# Designing a minibinder for CheW, one replacement at a time

CheW is a bacterial chemotaxis protein that couples receptors to the kinase CheA. Our target comes from Nevskiaceae, and its site combines an exposed strand edge, hydrophobic side chains and several arginines.

Target sequence: MSTAATQAMRRGDSVSRWVCFGAGEQLYGLPILSVQEVLRDVQIEPVPGVAEAVLGVLNLRGNVITVIDLRQRLGVPASTPGADARIVVVEHRGESFGLLVDRVADVRKIIDAAIKPAPEVGADGGAVRVHGIYTCDGIPLILLDPASLIEDMRFVA

Starting binder, 84 residues: SDDNYYDMIILKIKSEEVDDSEEVKVEHNGLTIVLPSYKEILSSPSGYDGSEFTATINGVERTVRIRVLSEDENEYTNYLLLRL

Predicted structure:
């Protein structure tokens, strides 16, 4: 159990919680309220003629959701999904989409004042906005904007 | 189509709205989830990873590991991280 309640983070310290996941060597985060669940071993049905980072769709409890490949969305070199691959189900504006990630790491509590500004990330022509970068023990965590993952996507036509 | 493919479910519970002696019943994106009482969950003796409990998901009993991610000090909110 964490002793984190050191008079708790002084009253003025805003915190936020992030679901952390990997693509290549880099860790990324999404706000905990944007993540509904994490799935394993799910078959993705390919859909032709879609945007570059879209892998296809899956059926989640009767709802068809689009699955985005995080590596492709961010311009990280492609890799065959390993056994730790997961689909993070993300909610945006009342709709859900899936995000294929290399692994899901943990859920972290971050002091908002420690988040540093960062430039956009992502593949050429498909910039992804970030809330910032938080570094713990020399390991950066890039905090992603859920809206930017789907709204700014480059289409392959 | 088997619902056994869930790895993790994240539930947001407002502790002030829950009788802590009653089962926690939540609708989560079309799943009906029944957990042990909030009091039982919080009394877990295990450390960081939480403890195992029996939950019901869409009427089917499942063993889940529940980790409480601590309450938001401004909203008395807990996140229950269910590992399946």
């Amino acid at each position: 159990m964490s002793t984190a309640a050191t008079q708790a983070m002084r009253r003025g310290d805003s915190v936020s919680r992030w679901v952390c996941f990997g693509a290549g060597e880099q860790l990324y985060g999404l706000p905990i309220l944007s993540v509904q669940e994490v799935l394993r071993d799910v078959q993705i049905e390919p859909v032709p003629g879609v945007a570059e980072a879209v892998l296809g769709v899956l059926n989640l409890r009767g709802n068809v959701i689009t699955v985005i490949d995080l590596r492709q969305r961010l311009g990280v070199p492609a890799s065959t999904p390993g056994a730790d691959a997961r689909i993070v189900v993300v909610e945006h504006r009342g709709e859900s989409f899936g995000l294929l990630v290399d692994r899901v790491a943990d859920v972290r509590k971050i002091i908002d004042a420690a988040i540093k500004p960062a430039p956009e990330v992502g593949a050429d022509g498909g910039a992804v906005r970030v809330h910032g970068i938080y570094t713990c023990d020399g390991i950066p965590l890039i905090l992603l904007d859920p809206a930017s993952l789907i709204e700014d996507m480059r289409f392959v036509a | 189509s088997d619902d056994n493919y869930y790895d993790m479910i994240i539930l947001k519970i407002k502790s002030e709205e829950v009788d802590d002696s009653e089962e926690v019943k939540v609708e989560h994106n079309g799943l009906t989830i029944v957990l042990p009482s909030y009091k039982e969950i919080l009394s877990s003796p295990s450390g960081y990873d939480g403890s195992e409990f029996t939950a019901t998901i869409n009427g089917v009993e499942r063993t889940v590991r529940i980790r409480v991610l601590s309450e938001d000090e401004n909203e008395y909110t807990n996140y229950l991280l269910l590992r399946l």

The binder's first strand pairs with the target backbone at Gln36 and Val38. Each candidate makes one replacement in the baseline, the best binder so far. All structures and outcomes here are computed, with no measured affinities behind them.

## Leu69→Lys

What happens when the binder's fifth strand gains a lysine?

Prediction: The effect is negative. Leu69 rests against target Val107, whereas lysine lies beside target Arg17. Repulsion between the two positive charges is the likely cost, and leucine stays.

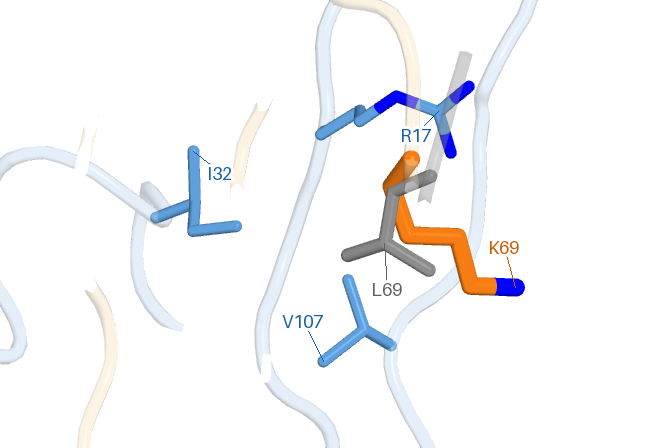
Leu69→Lys, with the old side chain gray, the new one orange, and target Arg17, Ile32 and Val107 blue. The close-ups each come from a single predicted structure, whose polar contacts are dashed; the discussion ignores those that don't recur across predictions.

## Asp7→Pro

How does proline fare in the binder's first strand?

Prediction: The effect is strongly negative, so aspartate stays. Asp7 pairs with the backbone of target Val38 and forms salt bridges with target Arg40 and Arg86. Proline, lacking both a charge and a backbone NH, keeps none of these bonds, which probably explains the drop. The binder also shifts, and its Tyr6 loses contacts.

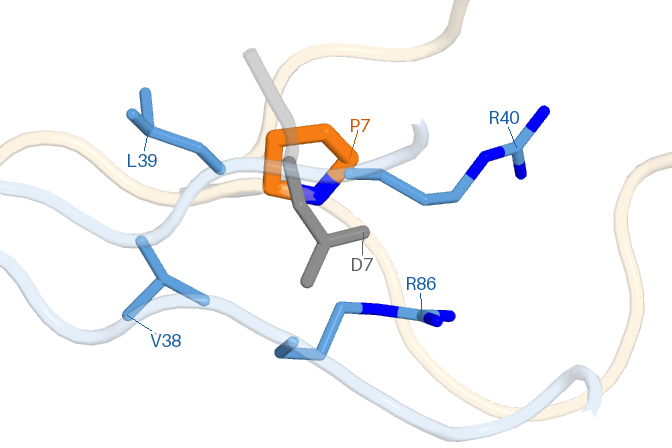
Asp7→Pro beside target Val38, Leu39, Arg40 and Arg86.

## Asn4→Met

What does methionine do in the binder's opening loop?

Prediction: The effect is about neutral, and the baseline stands. Asn4 only grazes target Arg40, and methionine finds no lasting partner. Elsewhere, binder Tyr48 gains contacts while binder Tyr6 and Leu69 lose some.

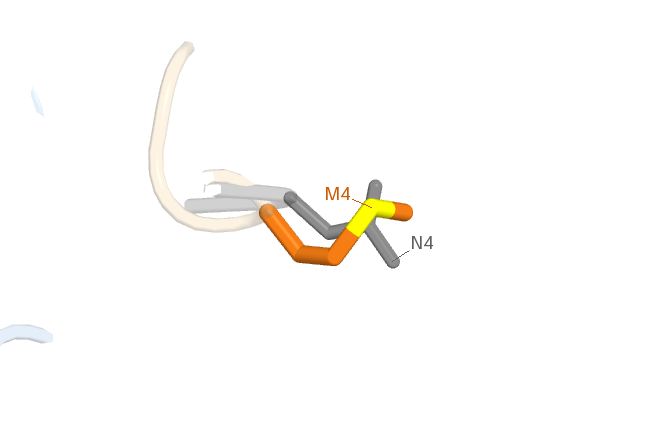
Asn4→Met, with no target residue close enough to draw.

## Ile9→Leu

Does moving a side-chain branch in the first strand matter?

Prediction: Hardly; the effect is neutral, and isoleucine stays. Both isomers merely brush target Glu37, so their shapes may count for little here.

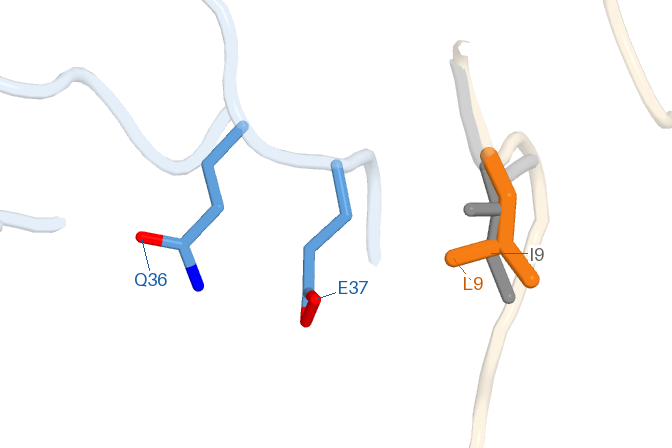
Ile9→Leu near target Gln36 and Glu37.

## Leu31→Gln

What if this leucine in the binder's third strand turns polar?

Prediction: A roughly neutral effect leaves the baseline unchanged. Leu31 leans on target Arg61, a contact glutamine does not hold. The binder repositions and its Glu27 meets that arginine instead, perhaps offsetting losses here and in the opening loop.

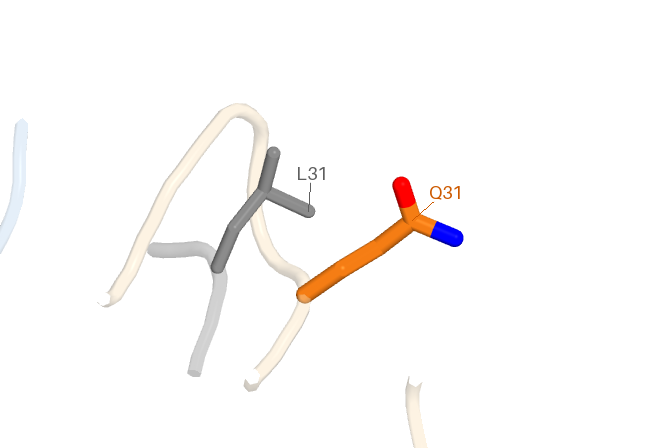
Leu31→Gln, with the old binder overlaid on the new pose.

## Lys12→Met

How does an uncharged chain of similar length do at this first-strand position?

Prediction: Its effect is negative, and lysine stays. Lys12 lies against target Leu33, which methionine scarcely reaches, and binder His28 loses its hydrogen bond to target Glu37. Lysine's long carbon stem may provide packing that a more hydrophobic residue does not automatically reproduce.

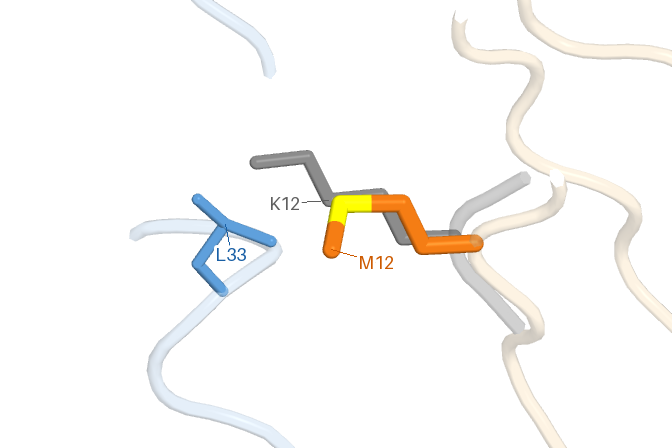
Lys12→Met next to target Leu33.

## Leu69→Gly

What follows from removing this fifth-strand side chain altogether?

Prediction: The effect is neutral, so glycine is not adopted. Contact with target Val107 disappears, while binder Lys12 and Glu71 gain contacts with target Leu33. Since leucine seems dispensable, the earlier lysine result probably reflects added charge more than lost packing.

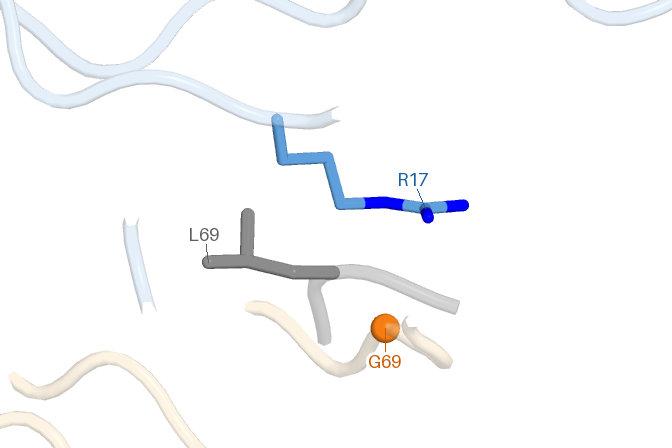
Leu69→Gly near target Arg17, with the old binder overlaid on the new pose.

## Asn78→Tyr

What does an aromatic ring bring to the binder's sixth strand?

Prediction: The effect is positive, and this candidate becomes the baseline. Asn78 has no stable partner, but tyrosine settles against target Ile32 and Leu33. Binder Lys12 also gains hydrogen bonds to the target backbone at Ile32, Leu33 and Val35. Covering this hydrophobic patch, together with those bonds, plausibly outweighs the contacts that binder Tyr6 loses.

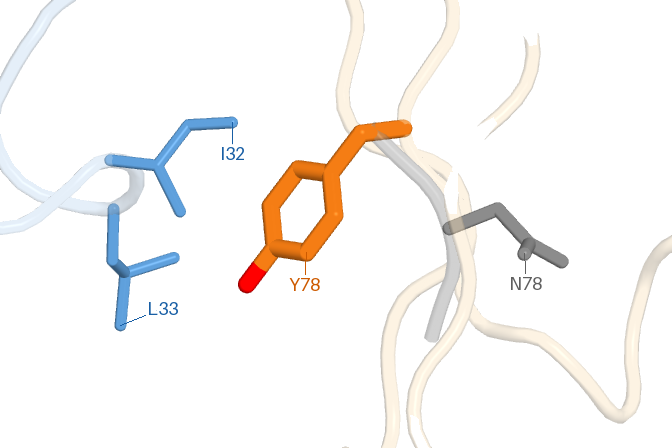
Asn78→Tyr beside target Ile32 and Leu33, with the old binder overlaid on the new pose.

## Gly47→Glu

What if a glycine in a binder loop becomes glutamate?

Prediction: A strongly negative effect keeps glycine in place. Neither residue holds a target contact, so the cause looks indirect. Binder Tyr78 loses target Ile32, and binder Leu80 loses target Val107. The loop may need glycine's backbone freedom, though the contacts cannot establish that.

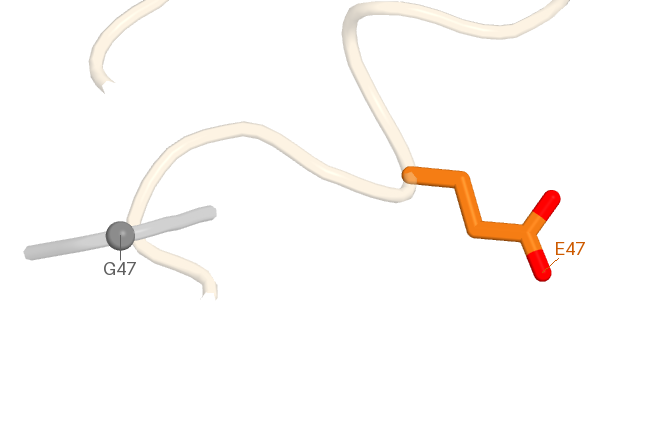
Gly47→Glu, with the old binder superimposed on the new pose.

## Ser70→Ala

Does removing a hydroxyl from this binder loop change anything?

Prediction: Yes, the effect is negative, and serine stays. Both residues only skim target Arg17, but neighboring binder Glu71 loses its salt bridge to that arginine. Binder Lys12 also loses its hydrogen bond to target Leu33. Serine may help position the loop.

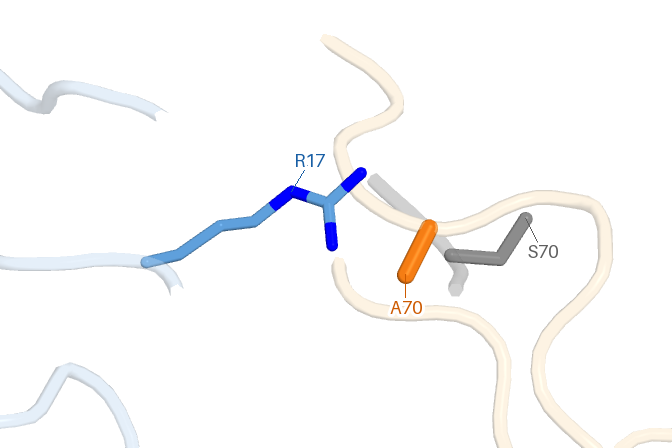
Ser70→Ala near target Arg17.

## Ser70→Trp

How about a much larger residue at the same position?

Prediction: Here the effect is strongly negative, and the baseline holds. Trp70 gains a backbone hydrogen bond to target Arg17, but the binder moves and its Lys12 loses its bonds to the target backbone. With alanine also unfavorable, this loop appears to prefer a residue both small and polar.

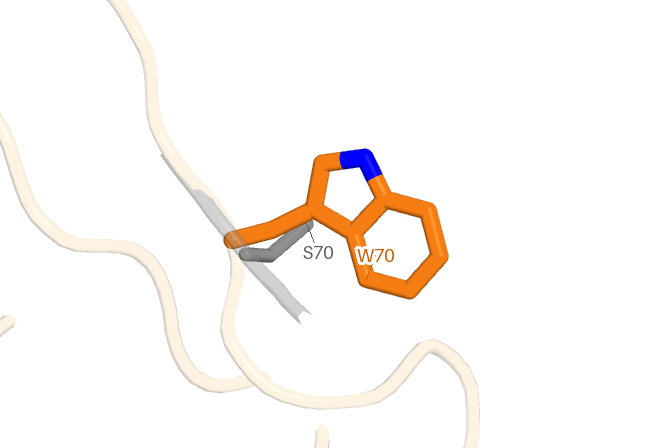
Ser70→Trp, with no target residue near enough to show.

## Tyr48→Asp

What comes of trading a ring for a short acid in a binder loop?

Prediction: The effect is positive, so Asp48 joins Tyr78 in the baseline. Neither tyrosine nor aspartate at position 48 touches the target consistently, and the only gain is binder Ile9 meeting target Glu37. The contacts do not really explain this improvement.

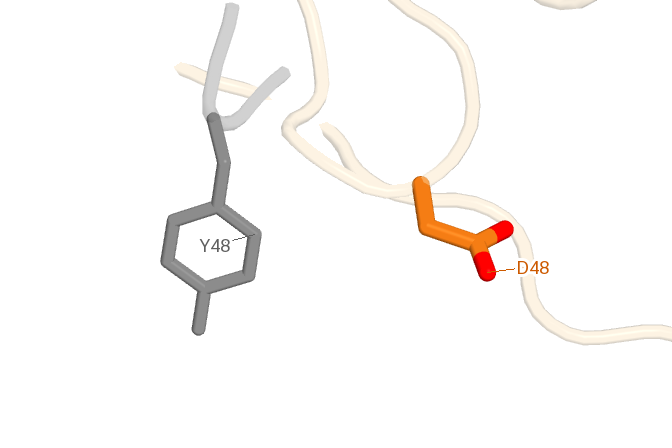
Tyr48→Asp, with the old binder overlaid on the new pose.

## Tyr5→Glu

And a similar trade in the binder's opening loop?

Prediction: This time the effect is neutral, and tyrosine stays. Both residues pair with the backbone of target Arg40. Glutamate exchanges contact with target Val42 for contact with target Leu60 and a salt bridge to target Arg61, apparently an even trade.

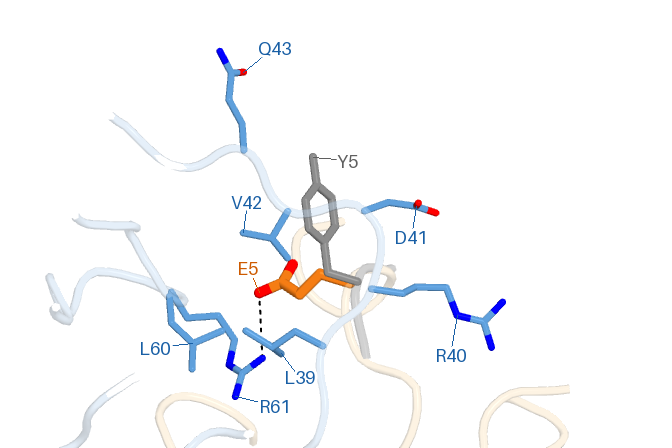
Tyr5→Glu among target residues including Arg40, Val42, Leu60 and Arg61.

## Asp2→Asn

What happens when an acid near the binder's N-terminus becomes an amide?

Prediction: The effect is strongly negative, so aspartate remains. Asp2 sits against target Arg61, while asparagine has no steady partner. The binder shifts, and its Tyr5, Ile9 and Lys12 lose contacts. Charge attraction may help hold this end, although no salt bridge is modelled there.

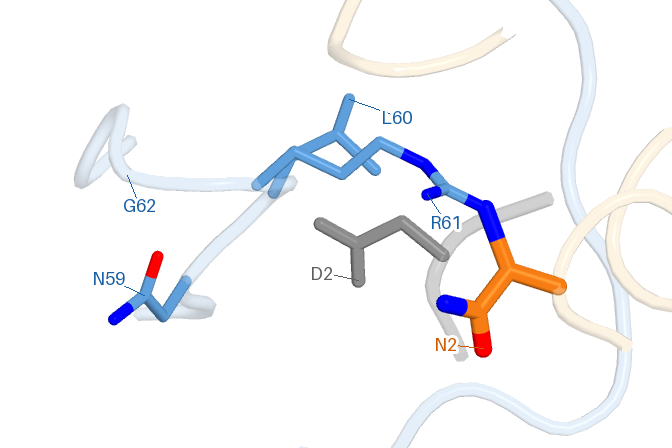
Asp2→Asn near target Asn59, Leu60, Arg61 and Gly62.

## Asp7→Phe

How does a bulky hydrophobic ring fare in the first strand?

Prediction: Its effect is strongly negative, and the baseline is kept. Asp7 pairs with target Val38, lies against target Arg40 and forms a salt bridge with target Arg86. With phenylalanine, the binder cannot be placed reliably, so its contacts are unknown. Unlike proline, phenylalanine retains a backbone NH, suggesting that aspartate's charge or small size matters too.

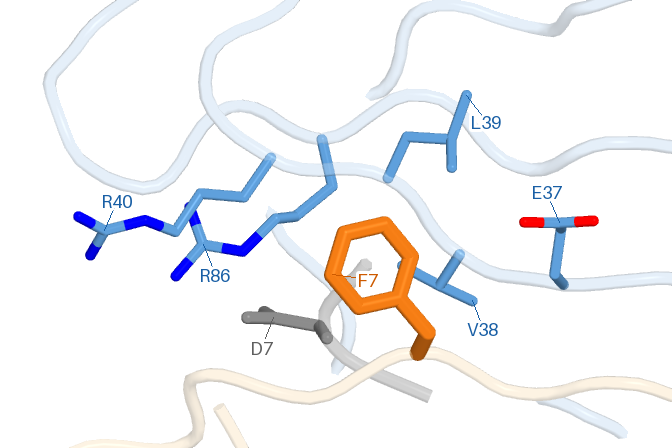
Asp7→Phe with target Glu37, Val38, Leu39, Arg40 and Arg86.

## The final design: Asn78→Tyr + Tyr48→Asp

The best design carries Asn78→Tyr + Tyr48→Asp. Relative to the start, their combined predicted effect is strongly positive, and the interface is modelled with confidence.

Final sequence: SDDNYYDMIILKIKSEEVDDSEEVKVEHNGLTIVLPSYKEILSSPSGDDGSEFTATINGVERTVRIRVLSEDENEYTYYLLLRL

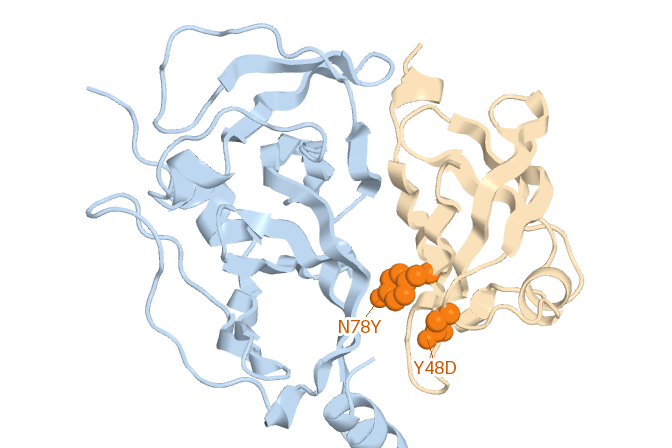
The final complex, with the target pale blue, the binder pale orange and the changed side chains as orange spheres.

## What this target wants from a binder

The predictions favor backbone pairing along the target's Gln36 to Arg40 stretch, supplied by binder positions 5, 7, 8 and 10. Hydrophobic binder Met8 and Ile10 add packing, while polar binder His28 and Asn29 hydrogen-bond to target Gln36, though these four residues go untested.

At target Ile32 and Leu33, the models prefer nonpolar cover from binder Tyr78, with binder Lys12 reaching the nearby target backbone. Near the target's arginines they favor acids: binder Asp7 by target Arg40 and Arg86, binder Asp2 by target Arg61 and, on indirect evidence, binder Glu71 by target Arg17.

Binder loops matter even with little direct contact, and Gly47, Asp48 and Ser70 are the preferred residues among those tried. Binder positions 4, 5, 9 and 31 each tolerate the one replacement tested. The predictions argue against a positive charge at binder position 69, methionine at 12, glutamate at 47, alanine or tryptophan at 70, and removing the acid at 2 or 7.